Nanobody design against an Arcicella plasmid maintenance system killer protein

A lone tyrosine stood out among the aliphatic and charged side chains of the site examined here, on a helix near the N terminus of the plasmid maintenance system killer protein from Arcicella. The binder was a nanobody. Every structure and binding outcome below came from prediction, and none was measured.

Target sequence: MIVEFISEELLNLYVGNQKGKPKFQESVLRQYRKVIDLMLSVESIADLRQFKSLNLHALERELVGKFAVRVNMKYRIVFSLIEDEIQIEGILVEDLTDYH

Starting nanobody sequence: QVQLVESGGGLVQAGGSLRLSCAASGSISALRQMGWYRQAPGKQREVVATSPQYGGDIYADSVKGRFTISRDNDKNTVDLQMNNLKPEDTADYYCRALIITKGFSLRFYWGQGTQVTVSS

Predicted starting complex, target first:
Amino acid sequence: MIVEFISEELLNLYVGNQKGKPKFQESVLRQYRKVIDLMLSVESIADLRQFKSLNLHALERELVGKFAVRVNMKYRIVFSLIEDEIQIEGILVEDLTDYH
Amino acid sequence: QVQLVESGGGLVQAGGSLRLSCAASGSISALRQMGWYRQAPGKQREVVATSPQYGGDIYADSVKGRFTISRDNDKNTVDLQMNNLKPEDTADYYCRALIITKGFSLRFYWGQGTQVTVSS
Repeated sequence: MIVEFISEELLNLYVGNQKGKPKFQESVLRQYRKVIDLMLSVESIADLRQFKSLNLHALERELVGKFAVRVNMKYRIVFSLIEDEIQIEGILVEDLTDYH
Repeated sequence: QVQLVESGGGLVQAGGSLRLSCAASGSISALRQMGWYRQAPGKQREVVATSPQYGGDIYADSVKGRFTISRDNDKNTVDLQMNNLKPEDTADYYCRALIITKGFSLRFYWGQGTQVTVSS
């Protein structure tokens, strides 16, 4: 799928070009990058559901219309679905955040 | 707009050599990964070789020791040196690149392909 990032910071976490003090442990960043690589490799969100360790699920309340996948026991990736002008399914990465 | 253009395909006798080249052009912020794929008639597209930005180059088992991938990040090119070619290597060869464009978009782009025919 296509992967877009809502911010340069989230993209820089993927490419390994973070500026300033690290916000996340390296183990979290390795898993973040691994999940992004997986998103790139699949053709649809249905394909992501096959990876049960990701715990892919729809979010509710103020985050209705968004999804989460697990990074570890503490962190998740929050994202929404996008479609480009040629109707290819894509992911907009919105946050790397803890469970609360 | 990003464009990948392949060159260097053709007809070659078994045991011969070819060098494929792929050039990426357009509104490119960064190239993360470049690679070569192939599709033989009636078969699925398969990976031949990839050159990630970090780590070592990766080859399909069927081409190890015969094919060498190389990239030039300054020229945004990736080449595939193919030696000791076999009839089984006959396919359409496609360049693929993982590219960061403006607006923080990360996606794969494909070239149009170049035909390689290996006669016995």

Residues were numbered sequentially along each chain, with no antibody numbering scheme. The tyrosine was target Y14, and close by ran a strand comprising target V3, E4 and F5. All mutations were in the nanobody, and each variant was compared with the parent sequence, meaning the best design up to that point. The starting nanobody had no reliably modelled pose, so its residues had no assignable contacts.

The first variant combined Y54W in CDR2 with I100L, S105R and L106K in CDR3. It was predicted to bind worse and was set aside. The larger aromatic ring and added positive charges left the pose unresolved, so no contact could explain the loss.

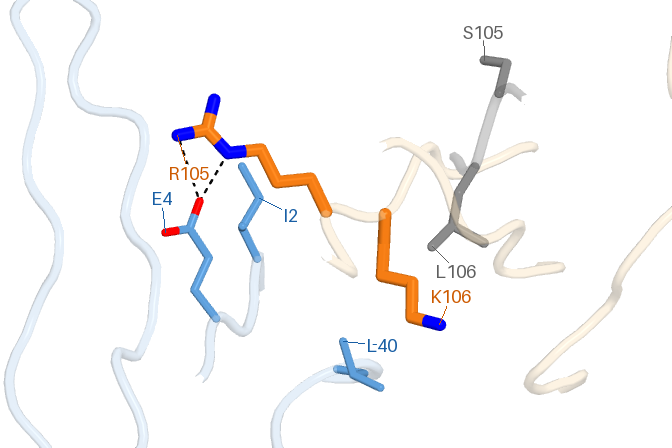
L106K and S105R near target I2, E4 and L40, with the old binder laid onto the new pose; close-ups show old side chains in gray, new ones in orange and target residues in blue. These views use one predicted model apiece and draw its polar contacts as dashes; the text follows the consensus of the predictions, so the two can differ.

L98Y, I100T, F104V and R107N changed four CDR3 residues, none with a known partner. The result was a predicted loss. This loop, with less hydrophobic bulk at positions 100 and 104 and one charge fewer, still found no definite place on the target.

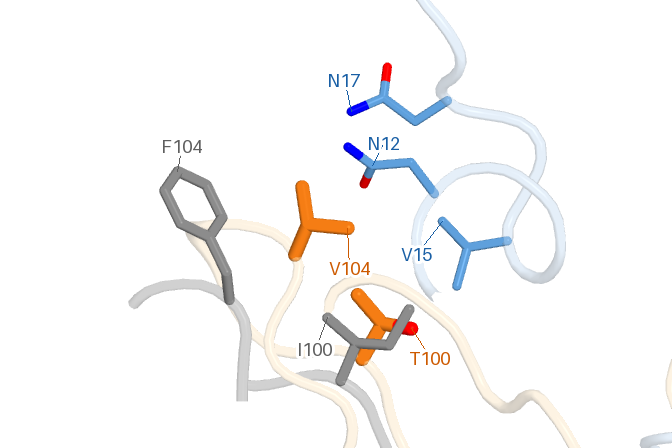
F104V and I100T near target N12, V15 and N17, with the old binder superposed on the new pose.

G55T replaced a CDR2 glycine, likewise unplaced, with a branched polar residue. Predicted binding was reduced. Threonine restricts the backbone more than glycine does, but without a dependable pose the cause remained open.

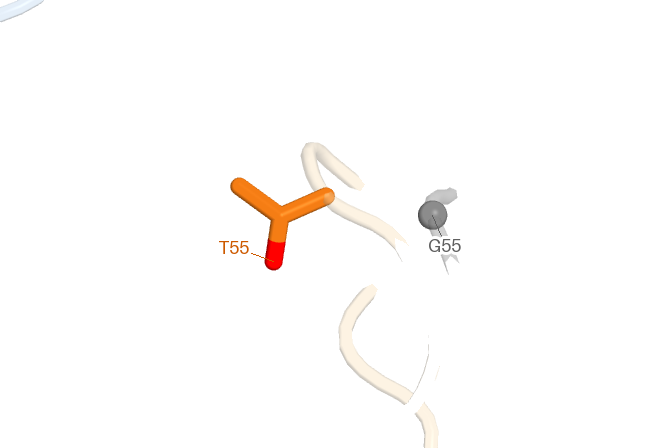
G55T, with no target residue near enough to draw.

L106M and R107Y altered two neighbouring CDR3 residues whose contacts were also unknown. This variant was expected to be a weaker binder and again lacked a convincing pose. The starting sequence remained the parent.

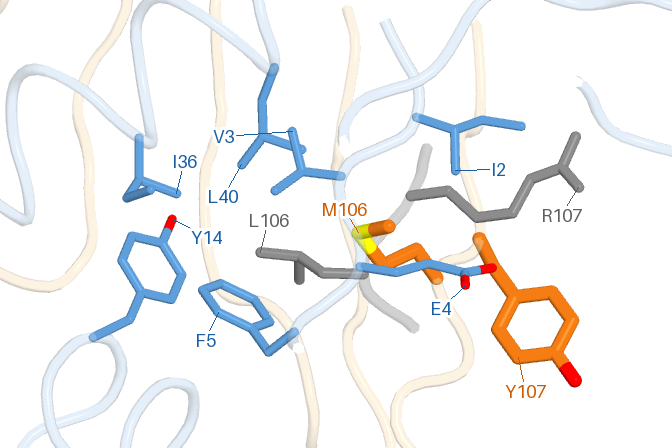
L106M and R107Y with target I2, V3, E4, F5, Y14, I36 and L40.

The next variant spread its mutations across all three loops of the unplaced nanobody: R32Y in CDR1, Y54L in CDR2, and I100V and S105R in CDR3. It was predicted to bind better and became the parent sequence. A defined pose emerged, with Y32 against target V15, L54 against target G16 and V100 against target L11. R105 lay on target I2 and formed a salt bridge with target E4. The unchanged F104 and L106 made backbone hydrogen bonds to target F5 and V3 respectively, pairing CDR3 with the target strand. Hydrophobic packing beside a complementary charge plausibly anchored the loop, although no single mutation could be credited, and S105R had already appeared in a losing combination.

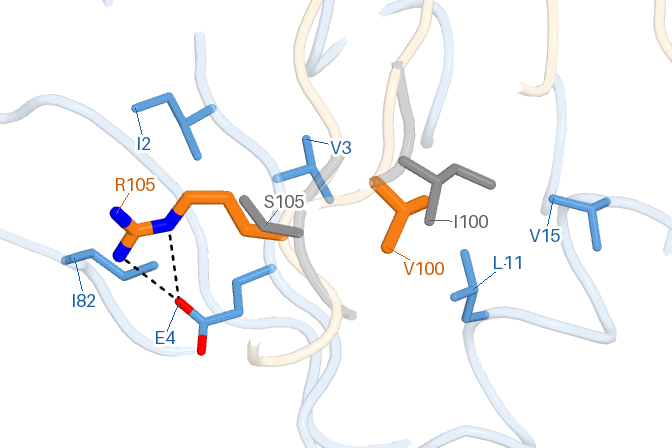
S105R and I100V with target I2, V3, E4, L11, V15 and I82.

Y32I, L54I, G103L and F104L were tested on this new parent. Y32 and L54 had touched target V15 and G16, G103 had grazed target E4 and F5, and F104 had packed against target F5, S7, E8 and L11. Predicted binding was essentially unchanged, and the parent was kept. Both isoleucines retained their predecessors' partners, while L103 only brushed target E4. L104 kept the backbone hydrogen bond and most of the packing but no longer reached target L11, and nanobody R107 gained a salt bridge to target D84. Aliphatic side chains apparently could stand in for the rings, at least in this combination.

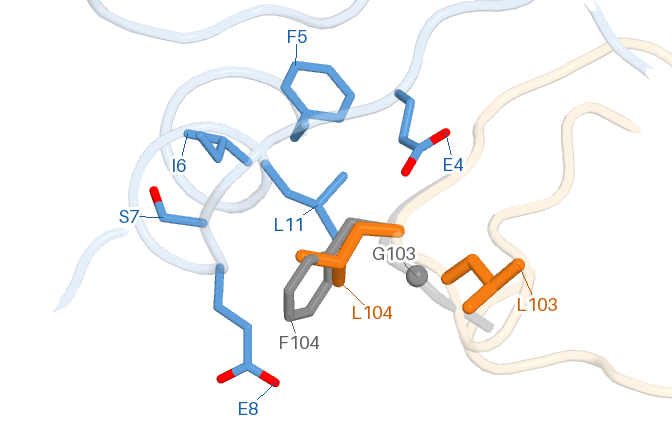
F104L and G103L with target E4, F5, I6, S7, E8 and L11.

L54K, V100P, F104D and R105K replaced the residues resting on target G16, on L11, on the patch around F5, and on I2 and E4, respectively. A large predicted loss followed, and the pose became uncertain. Aspartate would put a negative charge on a partly hydrophobic patch beside target E8, and proline could distort CDR3, but their effects could not be separated from those of the lysines.

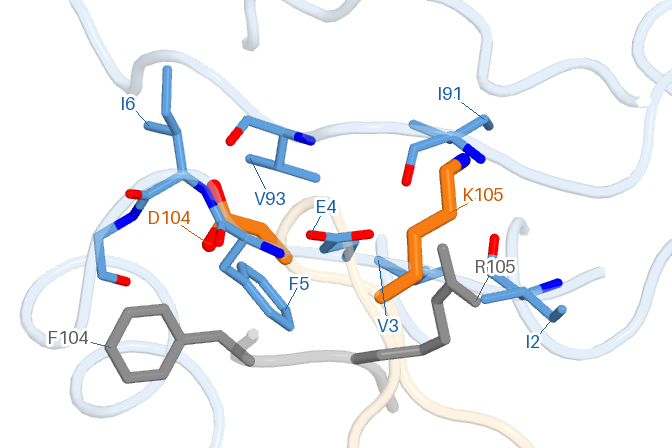
F104D and R105K laid onto the earlier pose, with target I2, V3, E4, F5, I6, S7, I91 and V93.

G103L, F104V, R105L and L106R rewrote the stretch that ran along the target strand, including the salt-bridging R105 and the L106 side chain that had nestled against target F5, Y14 and L40. The variant was predicted to bind far worse, and no reliable pose remained. Removing the partner of target E4 while pushing a charge into a hydrophobic cluster was a likely explanation.

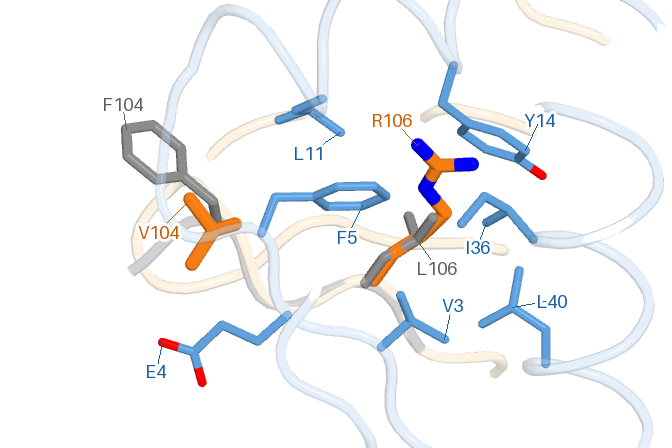
F104V and L106R placed on the earlier pose, with target V3, E4, F5, L11, Y14, I36 and L40.

Y32H, L54V and F104H changed the residues on target V15, G16 and the F5 patch, and came with F108I at a CDR3 position that had only skimmed target L40. Together they were predicted to be tolerated, with no gain to displace the parent. The pose, however, was different. H32 hydrogen bonded to target E8, V54 had no consistent partner, and H104 just grazed target I6. I108 now made the backbone hydrogen bond to target V3 and packed on target Y14. The loop seemed to have found another way to meet the same strand, so this said little about histidine in the parent's pose.

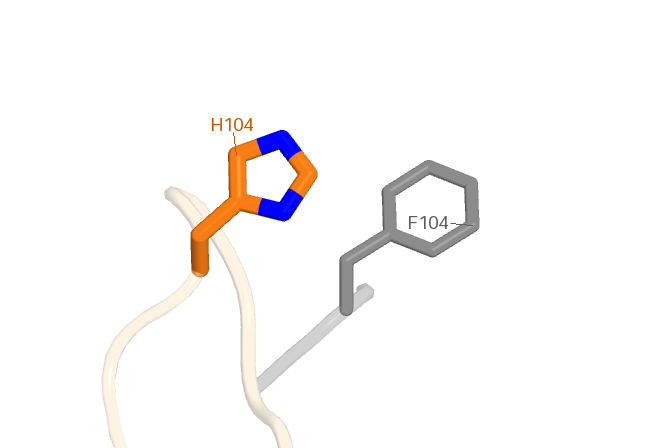
F104H with the old binder superposed on the new pose and no target residue close enough to show.

F108H on its own altered the ring that lay lightly against target L40. It was predicted to be damaging and was dropped. Histidine made the same marginal contact, so the contacts did not explain the loss, though a more polar ring may have suited the leucine less well.

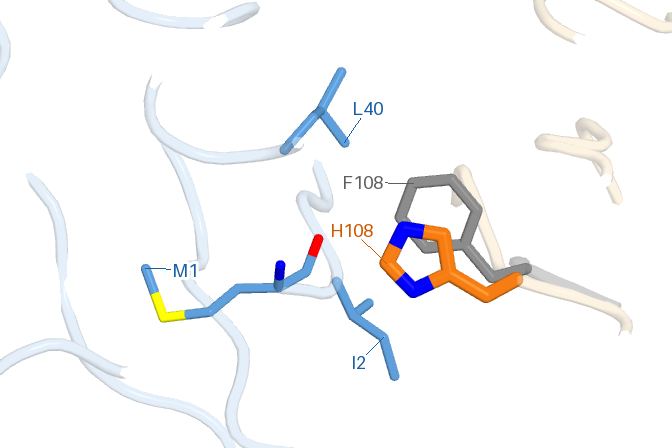
F108H near target M1, I2 and L40, with the old binder laid onto the new pose.

L98E and R107N replaced a leucine that had packed on target Y14 and L40 and an arginine that had rested on target I2. Predicted binding stayed about level, and the parent stood. N107 still touched target I2. E98 packed on target Y14 and hydrogen bonded to it, but lost target L40 and sat close to the like charge of target D37. The new bond may have offset those costs.

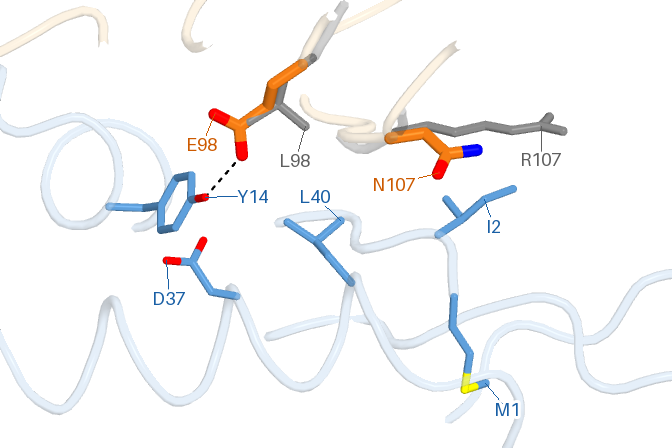
L98E and R107N with target M1, I2, Y14, D37 and L40.

L54W and R105F put aromatic rings in place of the leucine on target G16 and the arginine on target I2 and E4. The pair was expected to make a weaker binder, and the pose was no longer well defined. Phenylalanine could not form the salt bridge, although the bulk of tryptophan might also have contributed.

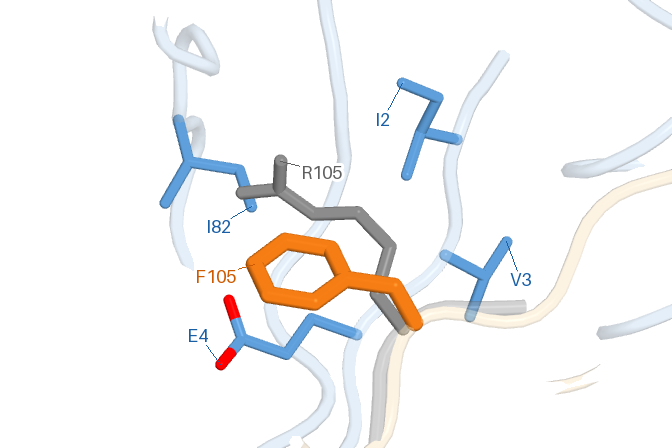
R105F with target I2, V3, E4 and I82.

F104N singled out the ring that had covered target F5, S7, E8 and L11. This was a predicted loss. Asparagine preserved the backbone hydrogen bond but packed only on target F5, and a new salt bridge from nanobody R107 to target D84 did not make up the difference. Read alongside the leucine variant, this suggested that position 104 supplied useful hydrophobic coverage as well as backbone pairing.

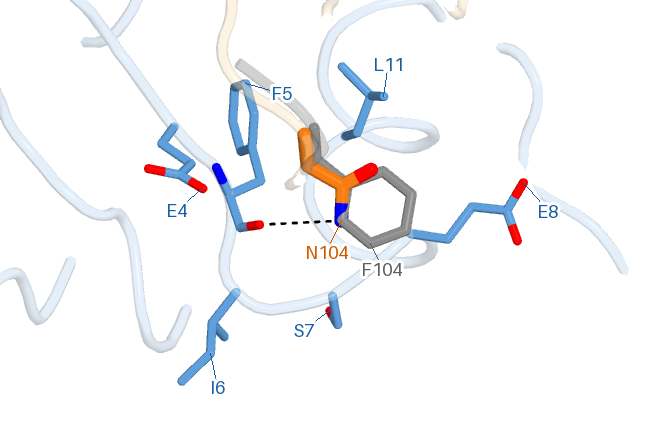
F104N with target E4, F5, I6, S7, E8 and L11.

F108Y added a hydroxyl to the ring at the edge of target L40. Predicted binding was unchanged, and the mutation was not carried forward. Tyrosine packed more fully on target L40, to no evident benefit. Unlike histidine, it retained the six-membered ring, which may be why it was accommodated.

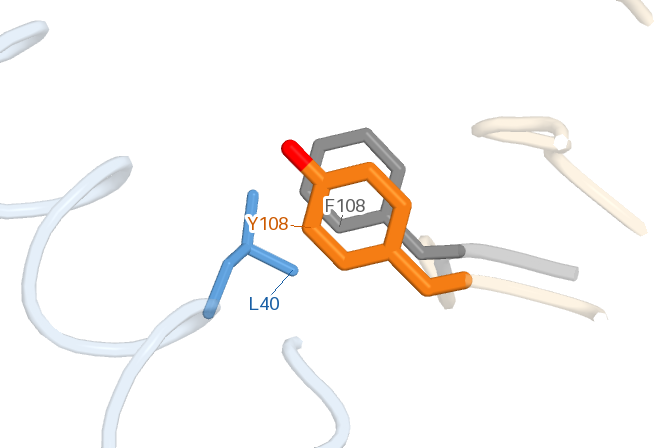
F108Y beside target L40.

R105Y changed only the arginine that had lain on target I2 and paired with target E4. Predicted binding was sharply reduced, and the nanobody lost its defined pose. This isolated position 105 as important to the parent, probably because arginine offered both a long chain for packing and a positive charge for the glutamate.

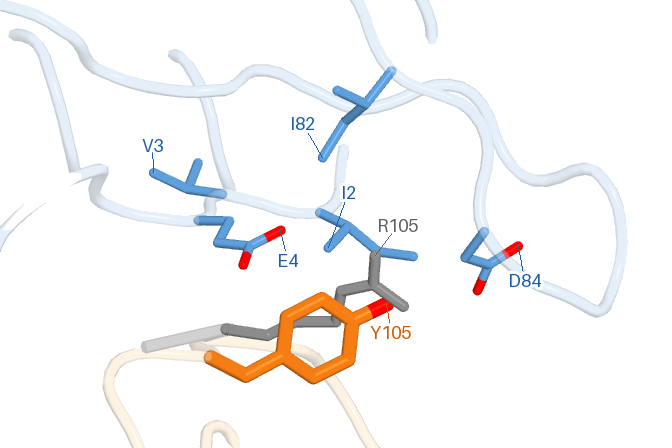
R105Y with target I2, V3, E4, I82 and D84.

V100W, F104H, R105L and L106I together changed the CDR3 contacts with target L11, the F5 patch, E4 and the Y14 cluster. The combination was predicted to be severely damaging and gave no trustworthy pose. The missing arginine fitted the earlier losses, but crowding by tryptophan or the other two changes could have added to it.

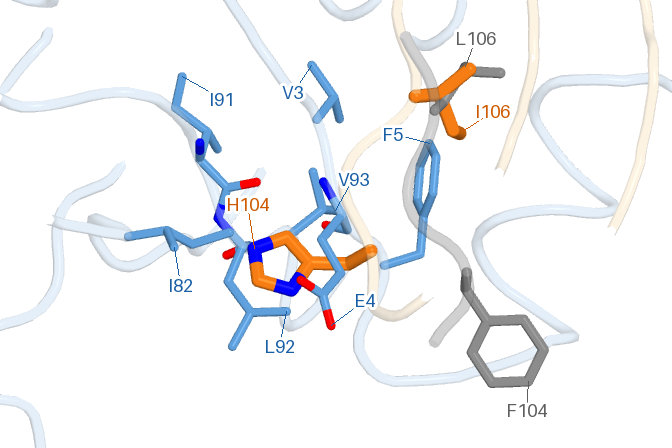
L106I and F104H laid onto the earlier pose, with target V3, E4, F5, I82, I91, L92 and V93.

G103Q gave a side chain to the glycine that had made glancing contact with target E4 and F5. The variant was predicted to bind worse, with an uncertain pose. Since leucine had been accommodated here alongside other mutations, a strict need for glycine seemed unlikely, and the contacts offered no explanation.

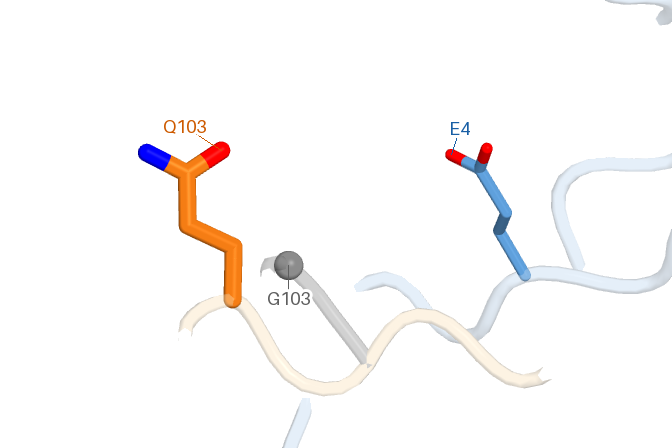
G103Q beside target E4.

G55S and L98V changed a CDR2 glycine with no lasting target contact and the CDR3 leucine on target Y14 and L40. Predicted binding was improved, and this became the parent sequence. The pose shifted, with S55 hydrogen bonding to target D37 and V98 keeping only target L40. Nanobody Q33 gained hydrogen bonds to target S41 and the backbone of target D37, and framework Y37 of the nanobody bonded to the backbone of target S41, while R105 slipped off target I2. The smaller valine may have let the nanobody settle against this helix as serine supplied a polar partner, but neither was tested alone. The earlier G55T loss had come in an unplaced parent and was not directly comparable.

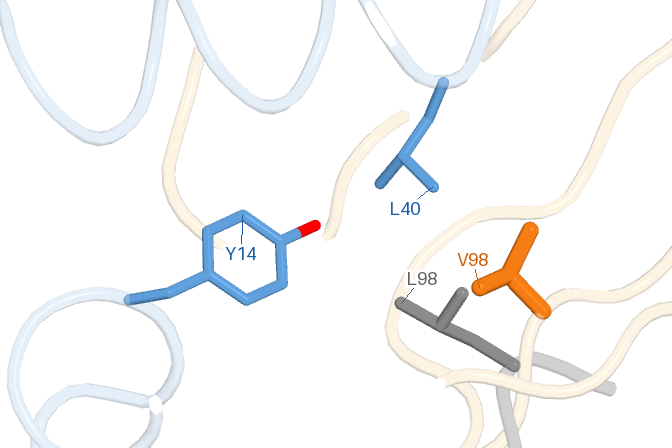
L98V with target Y14 and L40.

T101G removed the side chain of a CDR3 threonine that had no persistent contact with the target. It brought a large predicted gain and was kept. Glycine made no steady contact either, but R105 regained its packing on target I2. The effect was probably indirect, with a more permissive backbone letting the loop turn and seat against the strand.

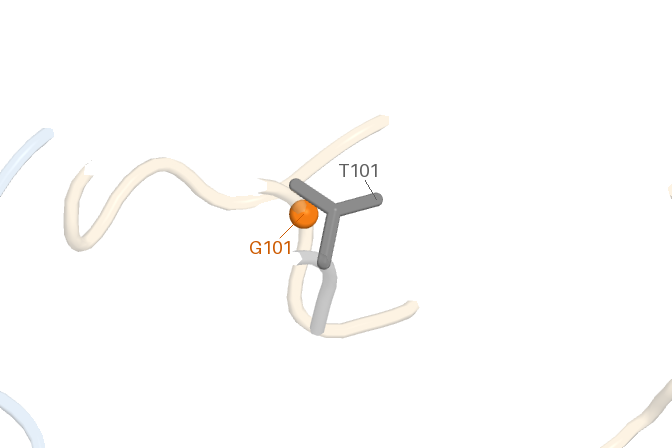
T101G, with no target residue within drawing range.

That variant was the best overall. It carried R32Y, Y54L, G55S, L98V, I100V, T101G and S105R, had a confidently modelled interface, and was predicted to bind far better than the start.

Final nanobody sequence: QVQLVESGGGLVQAGGSLRLSCAASGSISALYQMGWYRQAPGKQREVVATSPQLSGDIYADSVKGRFTISRDNDKNTVDLQMNNLKPEDTADYYCRAVIVGKGFRLRFYWGQGTQVTVSS

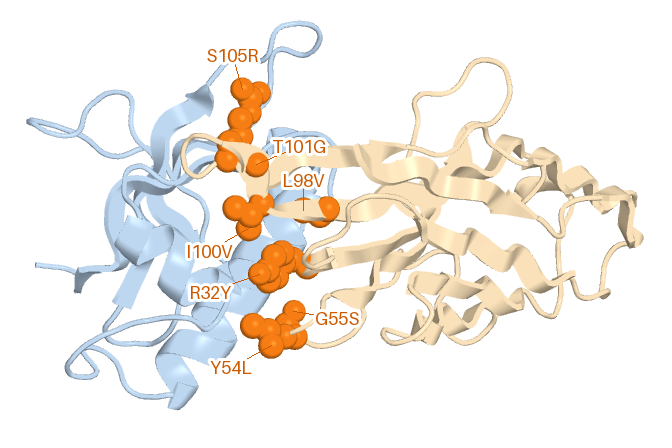
The final complex, with the target in pale blue, the nanobody in pale orange and side chains that differ from the start as orange spheres.

The predictions favored a CDR3 that paired with the target strand, through backbone hydrogen bonds from nanobody positions 104 and 106 to target F5 and V3, and covered the adjoining hydrophobic surface. Position 104 suited phenylalanine, or leucine in one combination, over target F5 and its neighbours. L106 lay against target F5, Y14 and L40, valines at 98 and 100 met target L40 and L11, and Y32 covered target Y14 and V15. Position 108 accepted phenylalanine or tyrosine. Arginine was preferred at 105, although in the final model it packed on target I2 and E4 without the earlier salt bridge, and glycine was strongly favored over threonine at 101.

Around target D37 and S41, the models favored neutral hydrogen-bonding side chains, supplied by nanobody Q33, Y37, T50 and S55, with framework R45 forming a salt bridge to target E43. On the evidence of single mutations, the predictions argued against asparagine at 104, tyrosine at 105, histidine at 108 and glutamine at 103. Charged residues at 104 or 106 also looked best avoided, though they were tested only alongside other changes.